# Mutations in a nanobody modelled against a MoaD/ThiS family protein

A methionine stood at the centre of the site studied here, projecting from a loop of the target, a MoaD/ThiS family protein from a Marinimicrobia bacterium. The binder was a nanobody, and both chains are numbered sequentially rather than by an antibody scheme. All structures and changes in binding were computed; none was measured.

Target sequence: MTSSANTRISVNIRLNAQMTDILGTNRLTVNVDESSTVSDVKEEIKKNHPSIEIHLDGTLPVISGTMVNPDQVVEKGQEIAFLSPAAGG

Starting nanobody: QVQLVETGGGLVQAGGSLRLSCAASGNSFSLYSMGWYRQAPGKQRELVAAISTGGTTNYADSVQGRFTISRDNAKNAVYLQMNSLTPEDTAVYFCNALRILSDDYSDPYHYWGQGTQVTVSS

The two are predicted to dock like this:
Amino acid sequence: MTSSANTRISVNIRLNAQMTDILGTNRLTVNVDESSTVSDVKEEIKKNHPSIEIHLDGTLPVISGTMVNPDQVVEKGQEIAFLSPAAGG
Amino acid sequence: QVQLVETGGGLVQAGGSLRLSCAASGNSFSLYSMGWYRQAPGKQRELVAAISTGGTTNYADSVQGRFTISRDNAKNAVYLQMNSLTPEDTAVYFCNALRILSDDYSDPYHYWGQGTQVTVSS
Repeated sequence: MTSSANTRISVNIRLNAQMTDILGTNRLTVNVDESSTVSDVKEEIKKNHPSIEIHLDGTLPVISGTMVNPDQVVEKGQEIAFLSPAAGG
Repeated sequence: QVQLVETGGGLVQAGGSLRLSCAASGNSFSLYSMGWYRQAPGKQRELVAAISTGGTTNYADSVQGRFTISRDNAKNAVYLQMNSLTPEDTAVYFCNALRILSDDYSDPYHYWGQGTQVTVSS
């Protein structure tokens, strides 16, 4: 029998300064089903770290230094940053 | 350090086309990923299109196949070609530039333009 298509994958999260101050770390590892989106990853972070839920809302997702759509499918081992939308003020 | 100025917005009939331009001032344009966001009244700002330093593009589902982002590093410019416009595309469109140095997500180089209004009449 072949394996299920819903294999679990790990993605790596980089946090902005505010969320880093709250959690005491600038990095998280998040496990999601294969074919999960950036939005799904954000929801998983909120479940595991409710203290940053309101700060994670409104952040802009970035993969490989480029802005991405929340509906983009994530891949195993990707690093996803959630940046503040404000620019200098 | 970097200033972004959008042009090309305006009033257009549904089904029409517009081309937005974003002129960047400052050094090292080729090291920034670029994007277009939009915000309609009463709605959250949403990503429309992004283009990496290497030219890889991504689009919001709502504009896929109708909008094309491109960049010209020699002219320090990024463009958004918008075809088959509908009233739902009415928004202020913002140019965005992003550069993250050496794994430093606490203080990225992140700049926004002032925006250009696009209005699509039925």

In the starting model, that methionine, Met67, was surrounded by the binder's Tyr37, Leu47, Ala50, Asn96 and Leu98, while binder Asn58 hydrogen-bonded to its backbone. The binder's CDR3 loop extended over target Val62 and Leu83 to Arg14. Each variant was compared with the parent sequence, meaning the best design up to that point.

## Proline 108 to arginine and tyrosine 109 to tryptophan

When Arg108 and Trp109 were introduced into CDR3, the predicted complex was weaker. Pro108 had rested on target Leu83, whereas Tyr109 had no steady contact. The variant could not be placed reliably, but a flexible, charged arginine may have been a poor substitute for a rigid ring against leucine.

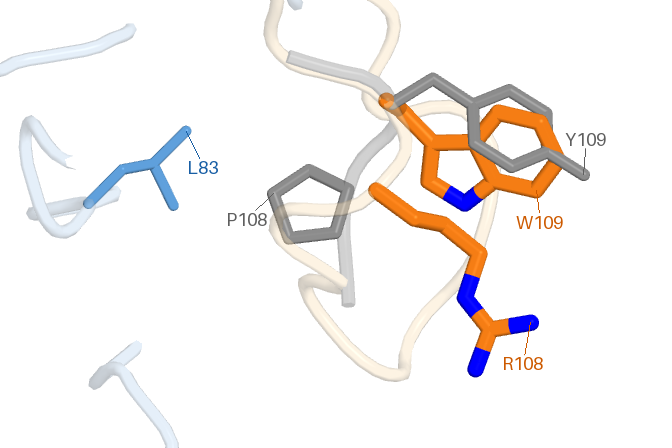
Proline 108 to arginine and tyrosine 109 to tryptophan, laid onto the parent pose near target Leu83, with old side chains gray, new ones orange and target residues blue. Only one of the repeated predictions is pictured each time, with dashes for its possible hydrogen bonds; the discussion ignores those that don't recur across predictions.

## Tyrosine 105 to histidine and proline 108 to arginine

Modelling suggested that, with His105 and Arg108, the binder lost much of its affinity. Tyr105 had lain against target Arg14, Ala81 and Leu83 and hydrogen-bonded to Glu79. No dependable pose emerged, and either mutation could have disturbed the packing over Leu83.

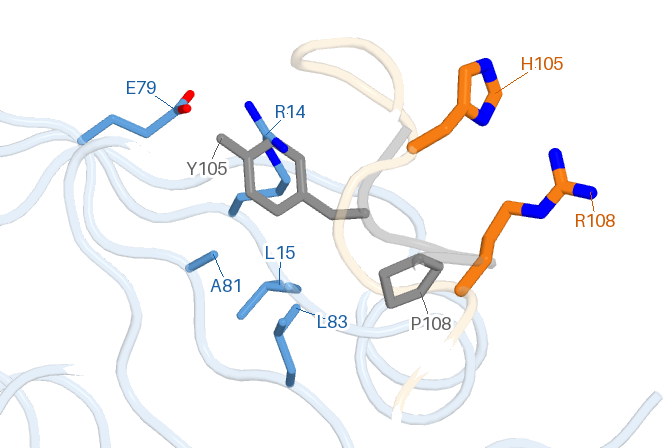
Tyrosine 105 to histidine and proline 108 to arginine, with target Arg14, Glu79, Ala81 and Leu83.

## Leucine 98 to tyrosine and aspartate 103 to tyrosine

With tyrosines at CDR3 positions 98 and 103, contact with the target was expected to weaken sharply. Leu98 had sat among target Val62, Met67 and Leu83, and Asp103 had formed a salt bridge with Arg14. The pose was unresolved, leaving crowding at 98 and the loss of charge at 103 as possible causes.

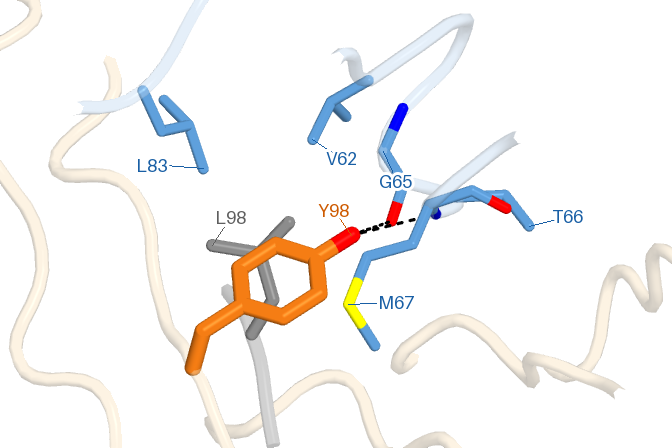
Leucine 98 to tyrosine, with target Val62, Met67 and Leu83.

## Serine 52 to lysine and aspartate 103 to glutamine

The Lys52 and Gln103 variant performed far worse than the parent sequence in the predictions. Its placement was uncertain, but lysine brought a long, charged chain to CDR2 where serine had fitted against target Thr66, and neutral glutamine could not preserve the salt bridge to Arg14.

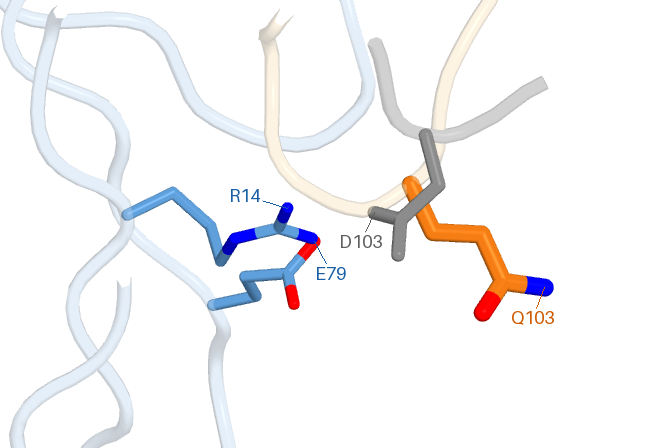
Aspartate 103 to glutamine, laid onto the parent pose beside target Arg14 and Glu79.

## Leucine 98 to methionine and isoleucine 100 to valine

When Met98 and Val100 were introduced, the modelled complex was much weaker. Both mutations preserved nonpolar character in CDR3 near target Val62 and Leu83, which Ile100 had only grazed. No reliable pose was found, and the old contacts did not explain so large a loss.

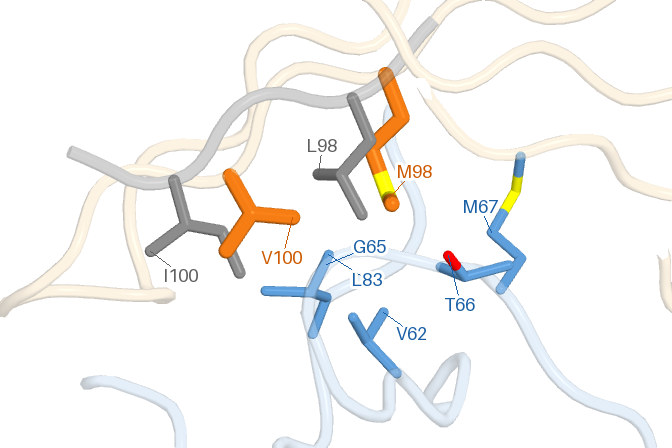
Leucine 98 to methionine and isoleucine 100 to valine, with target Val62, Met67 and Leu83.

## Alanine 50 to serine and serine 52 to aspartate

Modelling suggested that Ser50 and Asp52 together lowered affinity. In CDR2, Ala50 had touched target Met67, and Ser52 had touched Thr66. The new arrangement could not be determined, although burying a hydroxyl or a charge against this loop would plausibly be costly.

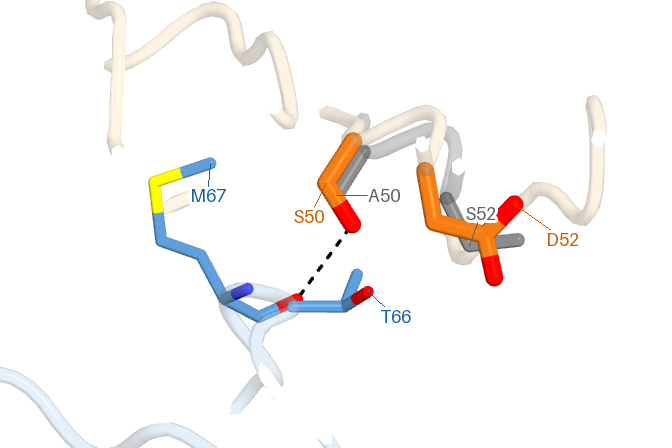
Alanine 50 to serine and serine 52 to aspartate, with target Thr66 and Met67.

## Tyrosine 59 to arginine and tyrosine 111 to phenylalanine

With Arg59 in CDR2 and Phe111 in CDR3, binding was expected to persist essentially unchanged. Tyr59 had brushed target Asn69, to which Arg59 now hydrogen-bonded through its backbone. Phe111 met target Gly88 and Gly89, where tyrosine had made no steady contact. These peripheral additions apparently offered no net gain, and the parent sequence was kept.

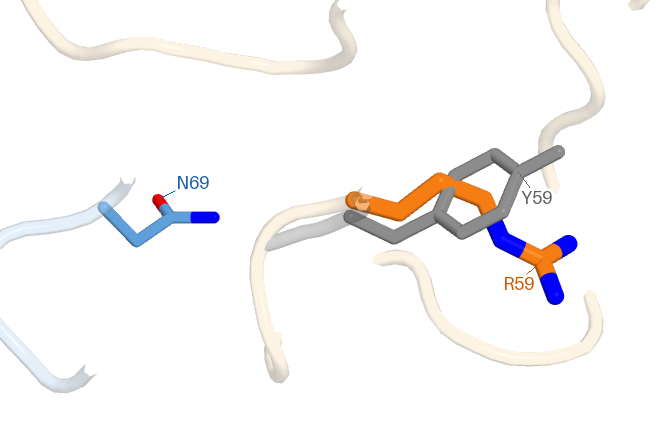
Tyrosine 59 to arginine, with target Asn69.

## Isoleucine 51 to leucine and leucine 98 to proline

The Leu51 and Pro98 variant was predicted to perform far worse than the parent sequence. Ile51 in CDR2 had scarcely reached target Thr66, while Leu98 had been well engaged. The pose was uncertain, but proline removes a backbone hydrogen-bond donor and may have distorted the base of CDR3.

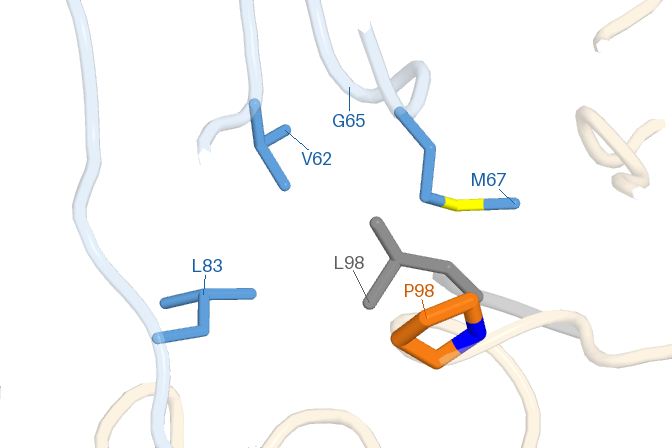
Leucine 98 to proline, laid onto the parent pose near target Val62, Met67 and Leu83.

## Tyrosine 109 to tryptophan and histidine 110 to methionine

When Trp109 and Met110 were introduced, the predicted complex was tighter. Position 109 still lacked a steady contact. His110 had only skimmed the target, whereas Met110 settled against Leu60, Leu83 and Pro85, a nonpolar patch that probably suited its flexible, hydrophobic chain. Binder Asp103 also gained a salt bridge to target Arg27. Both mutations were carried forward.

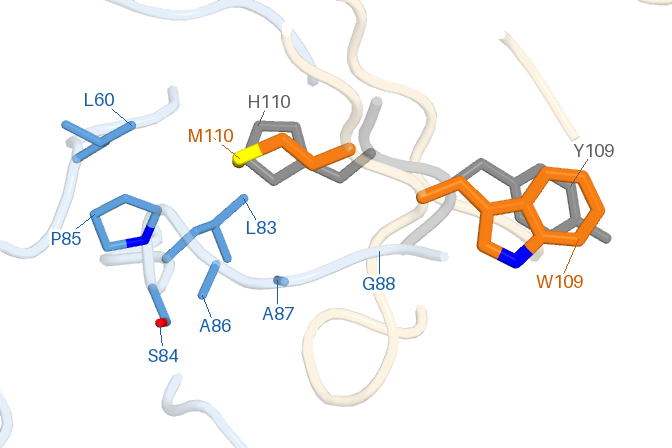
Histidine 110 to methionine and tyrosine 109 to tryptophan, with target Leu60, Leu83, Pro85 and Ala86.

## Tyrosine 105 to histidine and proline 108 to arginine in the new parent sequence

Modelling suggested that His105 and Arg108 again cost much of the affinity. Neither held a steady contact, so packing on target Arg14, Ala81, Leu83 and Ala87 was given up at these positions. Binder Asp103 lost its salt bridge to Arg14, and binder Leu98 left Met67. New packing by the binder's Ile100, Asp107 and Trp112 evidently did not compensate.

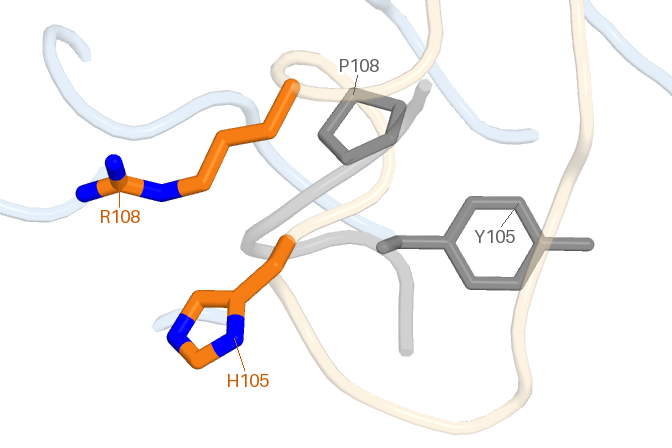
Tyrosine 105 to histidine and proline 108 to arginine, with the old binder laid onto the new pose and no target residue near enough to draw.

## Leucine 98 to glycine and tyrosine 105 to histidine

With Gly98 and His105, contact with the target was expected to strengthen. Locally, both gave up packing: glycine only grazed target Met67 and Leu83, and histidine had no steady partner. The pose shifted, however, and binder Met110 formed backbone-to-backbone hydrogen bonds with target Ser84 and Ala86. The salt bridge from binder Asp103 to Arg14 disappeared, as did the proximity of two like charges, binder Asp61 and target Asp71.

Removing the side chain at 98 may have let CDR3 settle against the target's backbone, although the two mutations were not separated. Both entered the parent sequence, which suggested that Arg108 had been the greater liability in the earlier His105 variants.

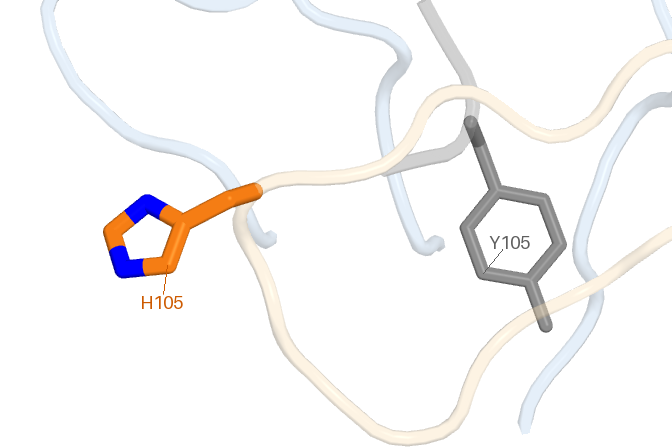
Tyrosine 105 to histidine, with the old binder laid onto the new pose and no target residue within drawing range.

## Threonine 56 to serine and isoleucine 100 to phenylalanine

The Ser56 and Phe100 variant performed far worse than the parent sequence in the models. Thr56 in CDR2 had been marginal to target Thr66, but Ile100 now lay against Val62 and Leu83. An aromatic ring may have been too large there, though no trustworthy pose was available to confirm this.

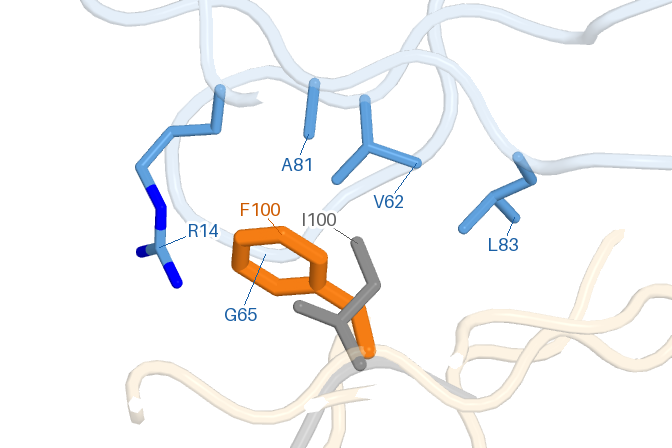
Isoleucine 100 to phenylalanine, with target Arg14, Val62 and Leu83.

## Asparagine 58 to phenylalanine and serine 106 to glutamate

When Phe58 and Glu106 were introduced, the predicted complex was much weaker. Glu106 kept the backbone hydrogen bond that serine had made to target Arg14. Phe58 leaned on target Asn69 but could not replace asparagine's hydrogen bond to the Met67 backbone, making this CDR2 mutation the likelier cause.

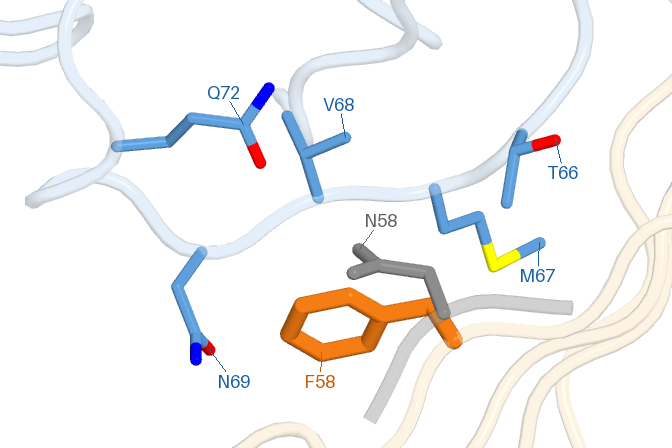
Asparagine 58 to phenylalanine, with target Met67, Val68 and Asn69.

## Asparagine 58 to arginine and tyrosine 111 to proline

Modelling suggested a large loss of affinity with Arg58 and Pro111, and yielded no dependable pose. Arginine can donate hydrogen bonds, but was perhaps too long to reproduce the one to target Met67. Proline replaced a tyrosine that had rested on target Ala86, and may have strained the backbone pairing of neighbouring Met110.

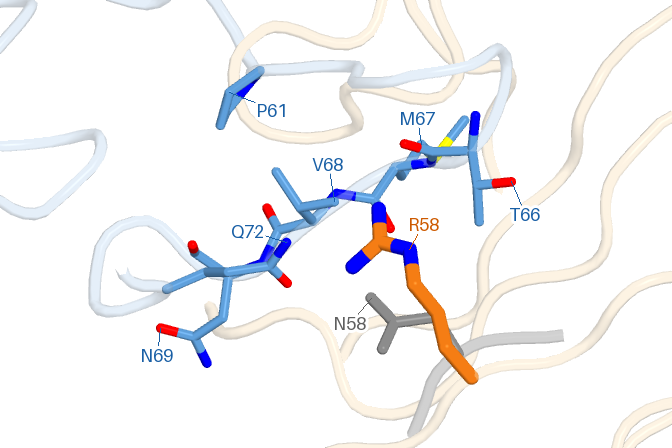
Asparagine 58 to arginine, laid onto the parent pose near target Thr66, Met67 and Asn69.

## Arginine 99 to glutamine and isoleucine 100 to leucine

With Gln99 and Leu100 in CDR3, binding was expected to remain about the same. Position 99 only brushed target Leu83 before and after. Leu100 kept isoleucine's contact with target Val62 and exchanged Leu83 for Gly65, seemingly an even trade between side chains of equal size. Neither mutation was retained.

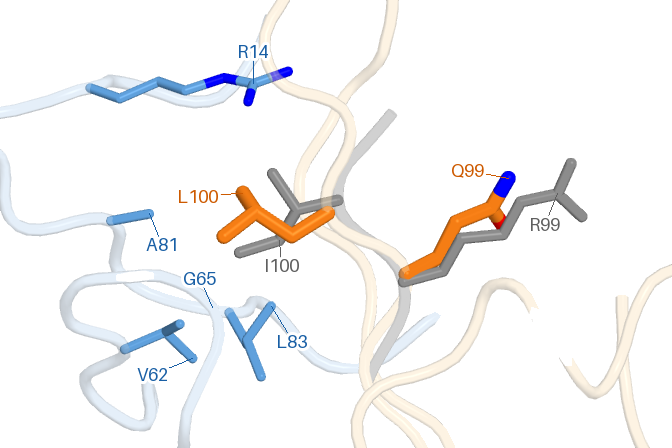
Isoleucine 100 to leucine and arginine 99 to glutamine, with target Val62, Gly65 and Leu83.

## Alanine 50 to threonine and methionine 110 to tyrosine

The Thr50 and Tyr110 variant was predicted to perform far worse than the parent sequence. Thr50 added a hydrogen bond to the backbone of target Met67, and Tyr110 kept methionine's contacts while reaching target Gly58 and Thr59. However, binder Ser33 and Asn58 lost their bonds to the backbone of target Gly65 and Met67. The added bulk may have displaced these anchors.

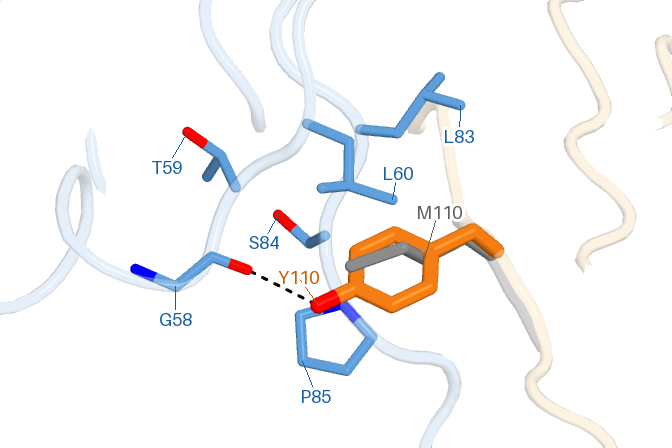
Methionine 110 to tyrosine, with target Gly58, Leu60, Leu83 and Pro85.

## Glycine 98 to phenylalanine and leucine 101 to phenylalanine

When phenylalanines were introduced at 98 and 101, the modelled complex was much weaker. Position 101 kept its backbone hydrogen bond to target Arg14, and Phe98 filled the space among Val62, Gly65, Met67 and Leu83. Although binder Trp112 gained a bond to the backbone of target Pro85, Met110 lost its pairing with Ser84 and Ala86, and binder Asp61 again approached target Asp71. This reversal supported the inference that bulk at 98 obstructed the shifted pose.

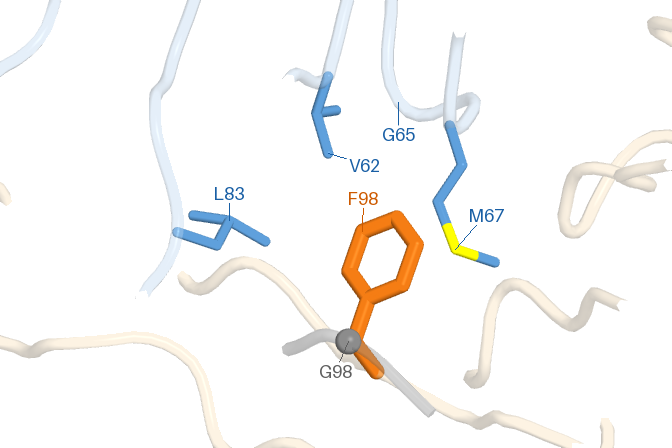
Glycine 98 to phenylalanine, with target Val62, Gly65, Met67 and Leu83.

## Leucine 101 to glutamate and aspartate 107 to glycine

Modelling suggested that, with Glu101 and Gly107 in CDR3, the binder gained affinity. Position 101 lost its backbone hydrogen bond to target Arg14 and formed no salt bridge in its place. Asp107 had packed on target Asn16 and Ala17 and bonded to the Ala17 backbone, whereas glycine only skimmed them. Binder Ile100 gained packing on Arg14. These contacts did not readily explain the result, though glycine may have relaxed the loop. Both mutations were carried forward.

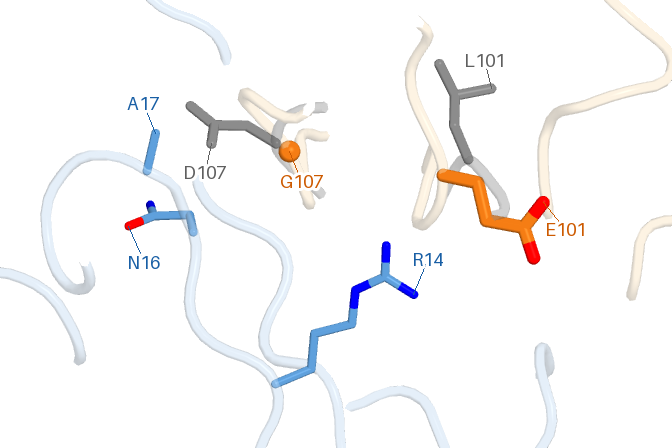
Aspartate 107 to glycine and leucine 101 to glutamate, with target Arg14, Asn16 and Ala17.

## Threonine 57 to proline and isoleucine 100 to leucine

With Pro57 and Leu100, contact with the target was expected to weaken. Position 57 in CDR2 lost its faint contact with target Thr66. Leu100 retained Val62 but lost isoleucine's packing and backbone hydrogen bond with target Arg14. Because leucine had been tolerated earlier, either the altered loop now preferred isoleucine or proline was responsible.

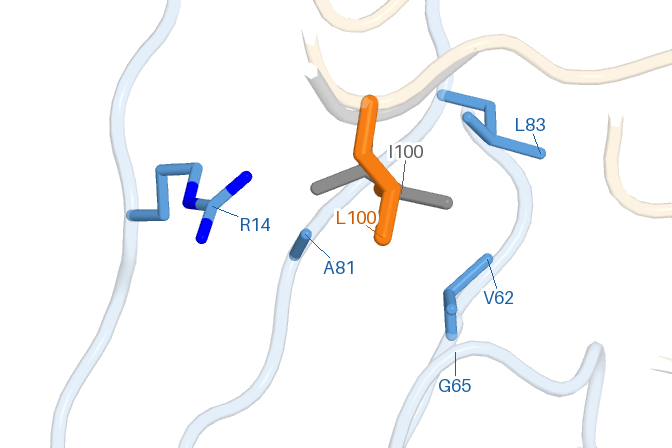
Isoleucine 100 to leucine, with target Arg14 and Val62.

## The final design and what the target favoured

The best design carried Gly98, Glu101, His105, Gly107, Trp109 and Met110, all in CDR3. It was predicted to bind far better than the starting nanobody, and its interface was modelled with confidence.

Final nanobody: QVQLVETGGGLVQAGGSLRLSCAASGNSFSLYSMGWYRQAPGKQRELVAAISTGGTTNYADSVQGRFTISRDNAKNAVYLQMNSLTPEDTAVYFCNAGRIESDDHSGPWMYWGQGTQVTVSS

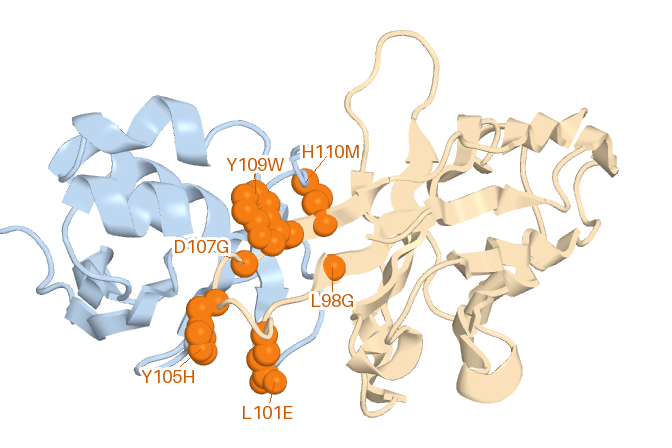
The final complex, with the target pale blue, the binder pale orange and side chains that differ from the start shown as orange spheres.

The predictions favoured a binder that held the target in two places. Around target Met67, the binder's Tyr37, Leu47, Ala50 and Asn96 supplied packing, small Ser52 lay against Thr66, and the short polar side chains of Ser33 and Asn58 bonded to the Gly65 and Met67 backbone. Along target Leu83 to Ala86, binder Pro108 and Met110 paired backbone to backbone, flanked by aromatic Trp109 and Tyr111. A flexible, nonpolar chain at 110 covered target Leu60, Leu83 and Pro85, with framework Trp112 also on Leu60.

Between these regions, the models favoured glycine at binder position 98 and a medium-sized aliphatic residue at 100, preferably isoleucine, against target Val62 and Arg14. A salt bridge to Arg14 appeared dispensable. The changes to avoid, with the caution that each was tested alongside another, were aromatic residues at 98 or 100, arginine at 108, larger or more polar residues at 50 and 52, and replacement of Asn58. Overall, the predictions favoured preserving hydrogen bonds to the target's backbone over adding side-chain bulk.